The surface covered here is a mixed patch on CutA1, a divalent ion tolerance protein from the Patescibacteria group. Strands supply aromatic rings and a few charges, a loop beside them offers backbone groups for hydrogen bonding, and neighbouring helices add acids, an arginine and polar side chains. The binder is a small protein of 85 residues, built mostly of helices.

Target sequence: MVFVYTTCESMEDAKRLGELIIKRKIGACVEFWPTYSCYNWREEYKCVSQAMLLITTFESKLEDVNTIISENHTYSVPMIAGVDIRRINHPYKEWMTEVIH
Starting binder: GEEEEEEEITAEIARLKAERRRLNREYAEEQGEDTNDPEIAFAIANGAPPDALPSEMYKQSDSPLAQRIISVPERLRAALIARQQ

The predicted pose of the binder on its target:
């Protein structure tokens, strides 16, 4: 089981991508929230307003999630990061098996 | 039919992504950027820096190319929404 993180240009874009993931039944739940991304660009420190999208899904859906996000993202090369869930409570996992196809 | 409409929108999305890449290259050249600089080469090859918002970097520029670049994300988003529906 995995969390998939991707950064989006706005809360509206995060909501749009999250809806697509849920409607295609390749993620059980999505959450999104405002964030800042800070990095050096051309030796200048930048901070920009973005949104984080979190997708809870099974490892077997990672390729599908990556494809859907890549094809529907406004960024050319979005960060799409999978993080292993060491443990999740059993009733939640059972619910996930019902909603992910 | 419906398949032809989706193919047309997908082609438009591809054209918009290519336009963004081309405009980013032209802007980098206009600014005298070193195309061997890894950050610039990445932006040119991929159409934007990773997880960067080129529109935020270009909003304060008076370059005509920057104004064209700023418009592409909105047009791309509109096409993506249309295909999604």
């Amino acid at each position: 089981m995995v969390f998939v993180y991707t950064t989006c240009e706005s809360m509206e874009d995060a909501k749009r991508l999250g809806e697509l993931i849920i409607k295609r039944k390749i993620g059980a739940c999505v959450e999104f929230w405002p964030t800042y991304s800070c990095y050096n660009w051309r030796e200048e420190y930048k901070c920009v307003s973005q949104a984080m999208l979190l997708i809870t899904t099974f490892e077997s859906k990672l390729e599908d999630v990556n494809t859907i996000i890549s094809e529907n993202h406004t960024y050319s090369v979005p960060m799409i990061a999978g993080v292993d869930i060491r443990r999740i409570n059993h009733p939640y996992k059972e619910w996930m098996t019902e909603v992910i196809h | 039919g419906e398949e032809e409409e989706e193919e047309e929108i997908t082609a438009e999305i591809a054209r918009l992504k290519a336009e963004r890449r081309r405009l980013n290259r032209e802007y980098a050249e206009e600014q005298g950027e070193d195309t061997n600089d890894p950050e610039i080469a990445f932006a040119i090859a991929n159409g934007a820096p990773p997880d960067a918002l080129p529109s935020e970097m270009y909003k304060q520029s008076d370059s005509p190319l920057a104004q064209r670049i700023i418009s592409v994300p909105e047009r791309l988003r509109a096409a993506l929404i249309a295909r999604q529906q």

Nothing here was measured at the bench; the structures and the effects on binding are all computed predictions.

At the start, the binder's E33 and E39 sit by the target's R42 and W41, its helix 3 lies over strand residues such as V48, and its R20 and helix 4 reach the target's T74, D13 and R16. Each round changes the parent, meaning the best design so far, and a round with better predicted binding supplies the next parent.

**Problem.** On helix 2, the binder's E39 packs against the target's W41 and its side chain hydrogen-bonds to the backbone of R42. On helix 3, P50 only grazes the target's V77. The changes are E39Q and P50N. What happens to binding?

**Solution.** Predicted binding is improved, and both changes enter the parent. Q39 keeps the contacts of E39. N50 gains much more: its side chain bonds to the target's T7 and the backbone of M79, its backbone bonds to Q50 and V77, and it packs on Y75. Asparagine's polar side chain probably suits this spot better than proline, though the two changes were made together.

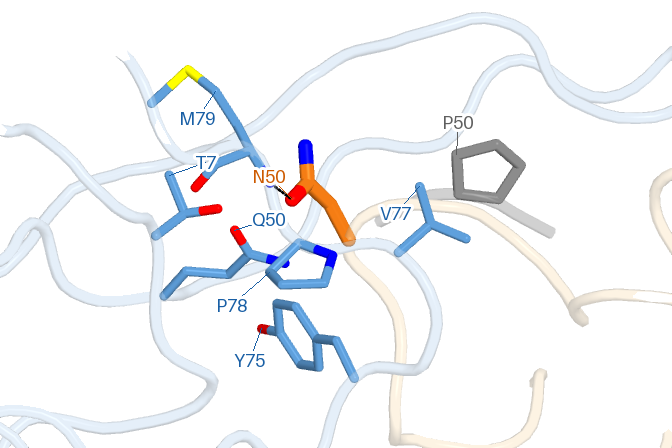
P50N in close-up, the old binder laid onto the new pose, with the old side chain gray, the new one orange, and target residues T7, Q50, Y75, V77, P78 and M79 blue. These views use one predicted model apiece and draw its polar contacts as dashes; the text counts only contacts that most of the models share.

**Problem.** The binder's Y27, on helix 1, comes only slightly near the target's R42. E33, in the following loop, forms a salt bridge with that same arginine. The changes are Y27W and E33D. Does the shorter acid still serve?

**Solution.** Predicted binding is unchanged, so the parent stays as it was. W27 finds no steady contact on the target, while D33 keeps the salt bridge and also packs on R42. The likely reason for so little effect is that the negative charge facing R42 is preserved.

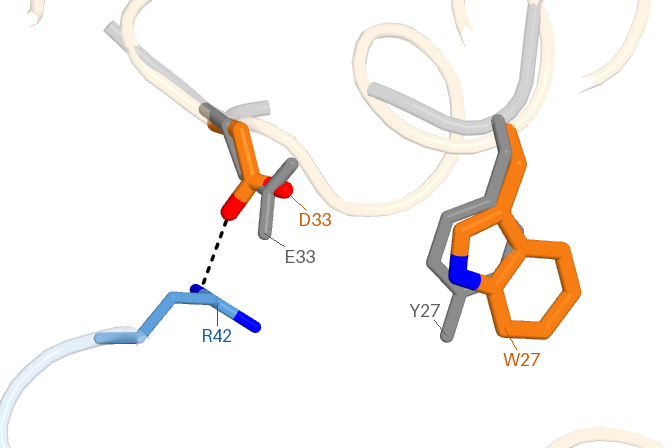
E33D and Y27W in close-up, the old binder laid onto the new pose, with the target's R42.

**Problem.** N46 lies in the loop after the binder's helix 2. Its backbone hydrogen-bonds to the target's S76, and it packs on V77. The change is N46Q, which lengthens the side chain but keeps its amide. What follows?

**Solution.** The change is predicted to be advantageous, and Q46 joins the parent. Its backbone now bonds with both S76 and V77, and the packing on V77 remains. The pose also shifts: K17 reaches the backbone of the target's S70 and H73, and R20 pairs with E9, while A48 and P49 leave W41. The extra reach of glutamine may help, but the shift makes the cause uncertain.

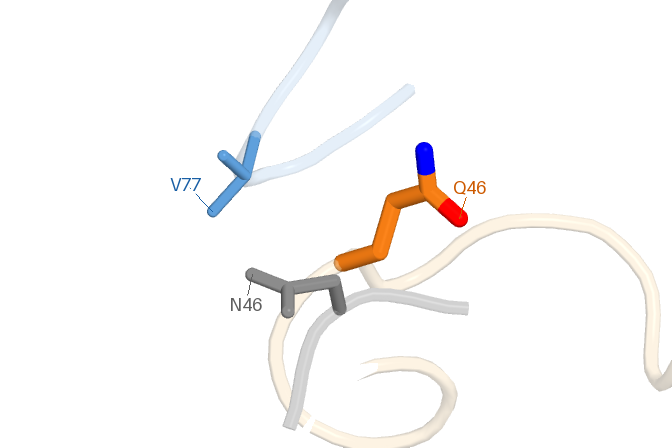
N46Q in close-up, the old binder laid onto the new pose, with the target's V77.

**Problem.** Four changes come together: A28F, E33Y, I40V and P54L. In the parent, A28 and P54 have no steady contact, E33 pairs with the target's R42, and I40 packs on W41 and R42. Is trading the charge at 33 for a ring affordable?

**Solution.** Computed binding goes up, and all four are carried forward. F28 packs on the target's W41, and Y33 packs on R42 and hydrogen-bonds to it. V40 loses its steady contacts, while L54 just reaches W41. A ring against W41 is a plausible source of the gain, but the pose shifts again and no single change can be credited.

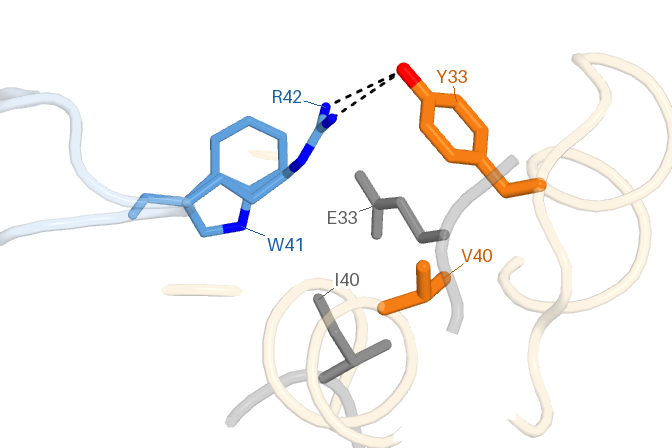
E33Y and I40V in close-up, with the target's W41 and R42.

**Problem.** P73, on the binder's helix 4, lightly touches the target's E9 and T74. The change is P73Q, alone. How much can such a marginal position matter?

**Solution.** A large predicted loss follows, and the parent keeps P73. Q73 has no steady contact. Elsewhere, K17 loses the backbone of the target's H73 and its packing on S76, and R20 gives up its salt bridge with E9 for a hydrogen bond to S76. Q39 even gains contacts. Nothing in these contacts accounts for so large a drop.

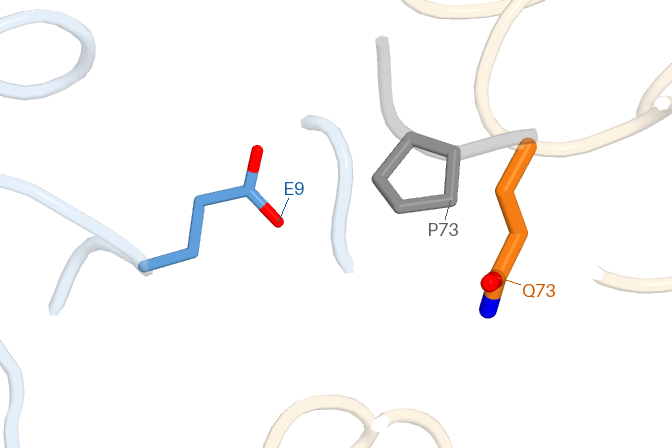
P73Q in close-up, with the target's E9.

**Problem.** K17, on the binder's helix 1, bonds through its side chain to the backbone of the target's H73 and packs on S76. On helix 3, S55 grazes E9 and E56 packs on V48. The changes are K17E, S55D and E56L. Can the site absorb them?

**Solution.** Together they are predicted to be strongly damaging, and none is kept. The model no longer settles on a reliable placement for the binder, so the new contacts cannot be read. An acid at 55 would probably be repelled by the target's E9, but the three changes cannot be separated.

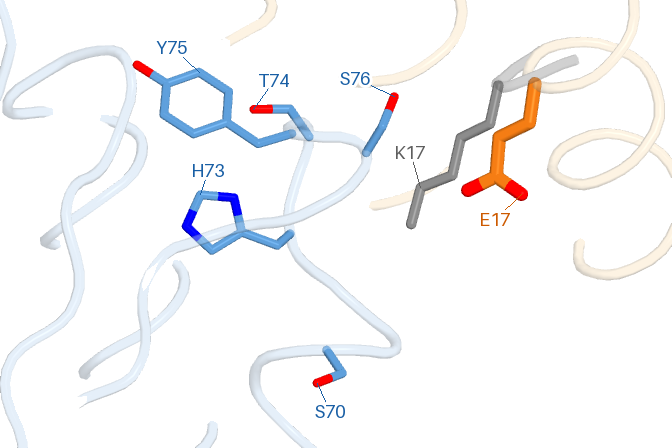
K17E in close-up, with the target's S70, H73, T74, Y75 and S76.

**Problem.** Now position 55 is changed by itself. S55 sits on helix 3, just within reach of the target's E9, and the change is S55L. Does added bulk help?

**Solution.** It is predicted to weaken binding, and S55 stays. L55 does pack on E9, so contact is gained, yet a greasy side chain is probably a poor partner for a charged acid. A43 also loses its backbone bond to the target's W41 and its packing on R42.

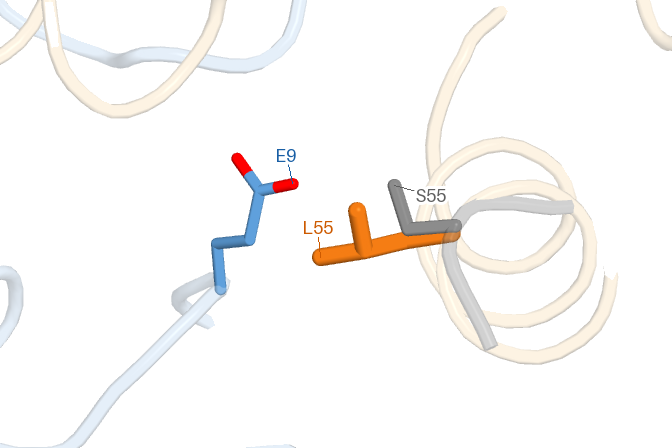
S55L in close-up, with the target's E9.

**Problem.** The binder's A52, on helix 3, packs on the target's V48 and Q50. L76, on helix 4, packs on T74. The changes are A52E and L76A: one side chain grows, the other shrinks. Where does the balance fall?

**Solution.** Predicted binding is reduced, and the parent is retained. E52 touches more of the target, including a hydrogen bond to Y75, but brings its negative charge close to that of E9. A76 has no steady contact, and R20 loses its salt bridge with E9. Charge repulsion at 52 is a likely cost, with the lost leucine contact a possible second one.

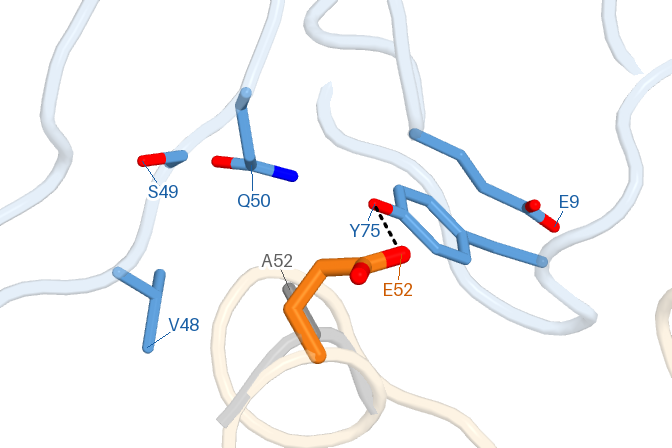
A52E in close-up, with the target's E9, V48, S49, Q50 and Y75.

**Problem.** Three changes fall on helix 3 and one on helix 4: D51F, L53R, E56Y and L80F. D51 packs on the target's Y75, L53 on Y39, W41 and K46, E56 on V48, and L80 on R16, N72 and T74. What do these larger side chains do?

**Solution.** The set is predicted to be severely damaging and is dropped. F51 and R53 make only glancing contacts and Y56 none that is steady, while F80 holds its neighbours and adds H73. Placing R53 near the target's K46 probably sets like charges together, though the loss belongs to the group.

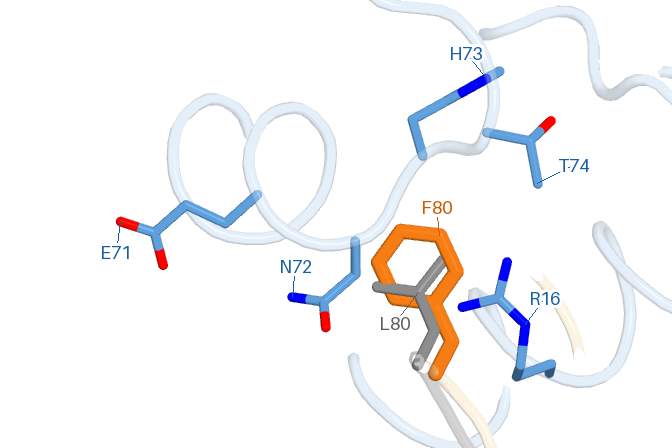
L80F in close-up, with the target's R16, E71, N72, H73 and T74.

**Problem.** P49, at the start of helix 3, packs on the target's Y39, and E56 further along packs on V48. The changes are P49V and E56L. Are these greasier side chains an improvement?

**Solution.** Computed binding goes down sharply, and both are rejected. V49 still packs on Y39 and adds a backbone hydrogen bond to it, whereas L56 barely reaches V48. A43 also loses its contacts with W41 and R42. These modest differences do not explain the size of the loss.

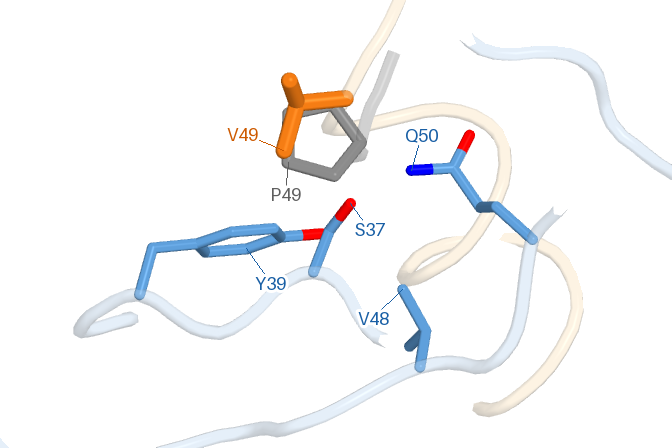
P49V in close-up, with the target's S37, Y39, V48 and Q50.

**Problem.** A45, on helix 2, has no steady contact, and D51, on helix 3, packs on the target's Y75. The changes are A45Q and D51A. Is the acid at 51 needed?

**Solution.** A gain is predicted, and both changes enter the parent. A51 still packs on Y75, and Q45 lightly touches S76 and V77. D37 now pairs with the target's R42, and R20 swaps its salt bridge with E9 for a hydrogen bond to S76. D51 had no polar partner in the parent, so a small neutral residue probably costs little there; the share of each change is unknown.

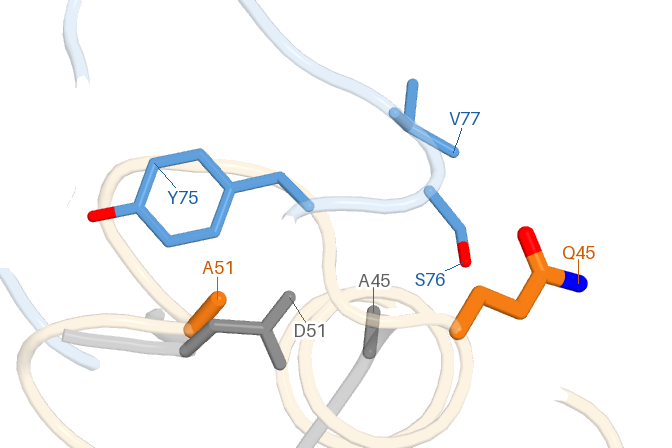
D51A and A45Q in close-up, with the target's Y75, S76 and V77.

**Problem.** A43, on helix 2, packs on the target's W41, and P49 packs on Y39. The changes are A43V and P49V, each placing a branched side chain against a ring. Is there room?

**Solution.** Predicted binding is reduced by a wide margin, and the parent is unchanged. V43 still packs on W41, and V49 touches S37 as well as Y39. Q39, however, loses its packing on W41 and its bond to the backbone of N40. Extra bulk at 43 may crowd this area, but P49V could equally be responsible.

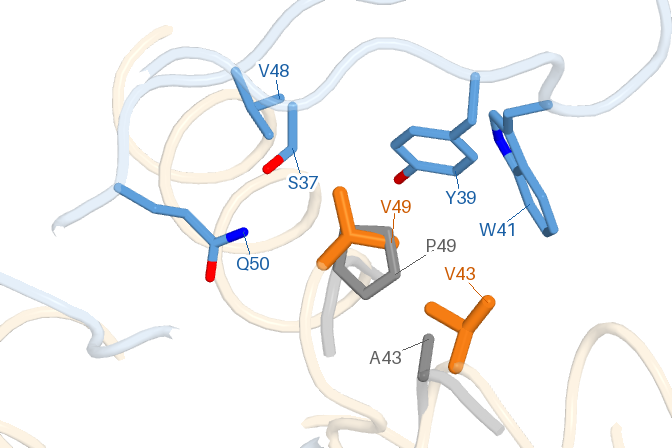
P49V and A43V in close-up, with the target's S37, Y39, W41, V48 and Q50.

**Problem.** K17 lightly touches the target's S70, E71, H73 and S76. At the other end of the interface, Q84 on helix 4 hydrogen-bonds to R16 and packs on R16 and L20. The changes are K17H and Q84D. What is the net effect?

**Solution.** The pair is predicted to be tolerated, with no real change, so the parent stands. H17 packs on T74 and hydrogen-bonds to S76. D84 keeps only its packing on L20. A gain at one end may offset a loss at the other.

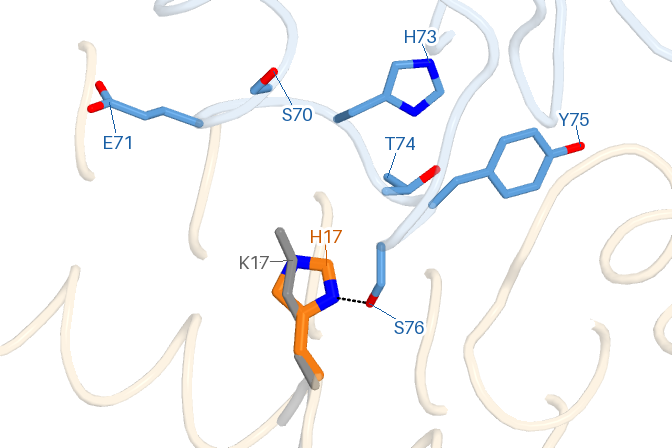
K17H in close-up, with the target's S70, E71, H73, T74, Y75 and S76.

**Problem.** The side chain of R20, on helix 1, hydrogen-bonds to the target's S76 and to the backbone of T74. S55 still grazes E9. The changes are R20H and S55E. Can a shorter side chain replace the arginine?

**Solution.** The round is predicted to weaken binding, and neither change is kept. H20 makes no steady contact, E55 brings a second negative charge near E9, and E56 loses its packing on V48. Lost hydrogen bonds and charge repulsion both fit the result.

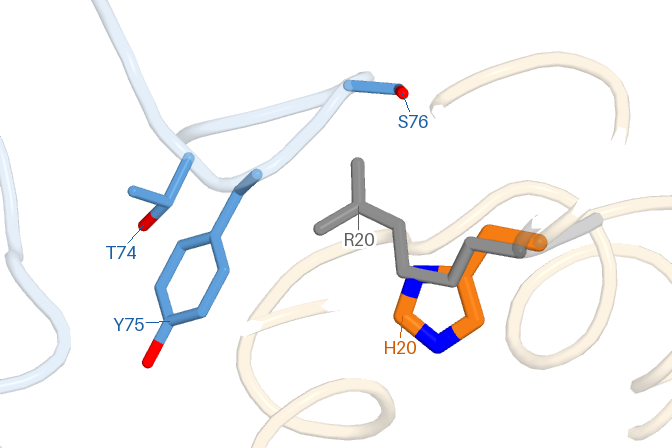
R20H in close-up, with the target's T74, Y75 and S76.

**Problem.** The changes are K17R, D37E and P73Q. K17 only grazes the target's S70, E71, H73 and S76, D37 forms a salt bridge with R42, and P73 grazes E9. How does P73Q fare in this company?

**Solution.** Predicted binding is improved, and all three are carried forward. R17 hydrogen-bonds to the backbone of E71 and H73, E37 keeps the salt bridge and adds packing on R42, and Q73 still grazes E9. Longer charged side chains at 17 and 37 probably help. P73Q, so costly alone in an earlier parent, is at least accommodated here.

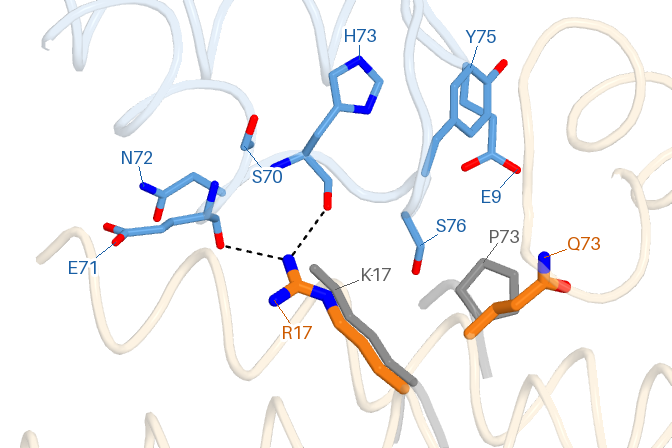
K17R and P73Q in close-up, with the target's E9, S70, E71, N72, H73, Y75 and S76.

**Problem.** V40 lightly touches the target's W41 and R42. The backbone of Q46 bonds with S76 and V77, A52 packs on V48 and Q50, and R77, on helix 4, forms salt bridges with E9 and D13. The changes are V40E, Q46Y, A52T and R77N. Which contacts survive?

**Solution.** A large predicted loss results, and the parent is kept. E40 pairs with R42, but E37 loses that same partner. Y46 retains only the backbone bond to S76, T52 trades Q50 for a hydrogen bond to Y75, and N77 has no salt bridge. Losing the positive charge opposite two acids is a likely contributor, within a group that cannot be untangled.

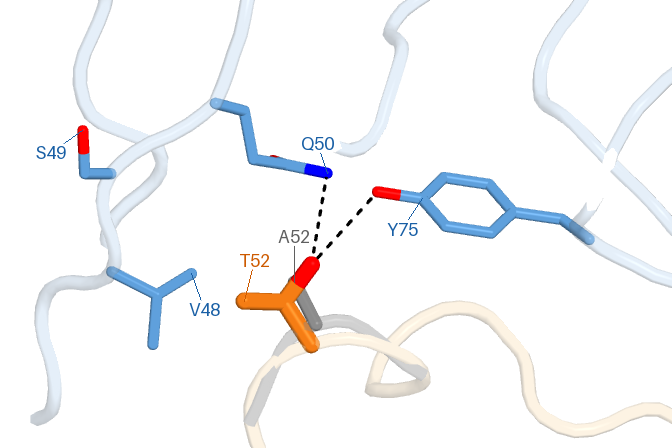
A52T in close-up, with the target's V48, S49, Q50 and Y75.

The best design overall is therefore the parent that includes K17R, D37E and P73Q, with much stronger predicted binding than the start.

Final binder: GEEEEEEEITAEIARLRAERRRLNREYFEEQGYDTNEPQVAFAIQQGAPNAALLSEMYKQSDSPLAQRIISVQERLRAALIARQQ

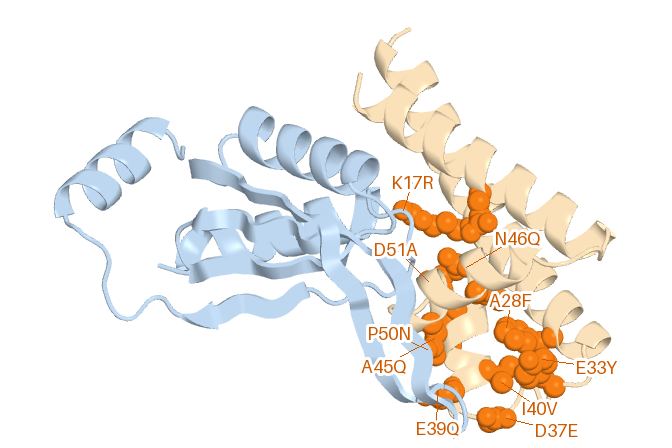
The whole final complex, target pale blue and binder pale orange, with side chains that differ from the start as orange spheres.

What does this target want? The predictions favor an acid at binder position 37 to pair with the target's R42, and an aromatic at 28 with glutamine at 39 against W41. Position 43 is best kept small, though valine there was tried only beside P49V. P49 itself deserves caution, since valine appeared in two heavy losses, never alone.

Along the target's 73–77 loop, long side chains that hydrogen-bond are favored at 17 and 20, and glutamine at 46, whose backbone does the bonding. Over the strands, asparagine suits 50, small alanines suit 51 and 52, and leucine suits 53. E56 is worth keeping: its replacements always came in losing groups.

Near the target's E9 and D13, R77 supplies a fitting positive charge. Avoid leucine at 55, and be wary of acids at 52 and 55. On helix 4, L80 and Q84 cover the target's R16, while R83, never changed, bonds to N72 and the backbone of E71. Position 73 remains unsettled, because the same change looked harmful alone and acceptable in company.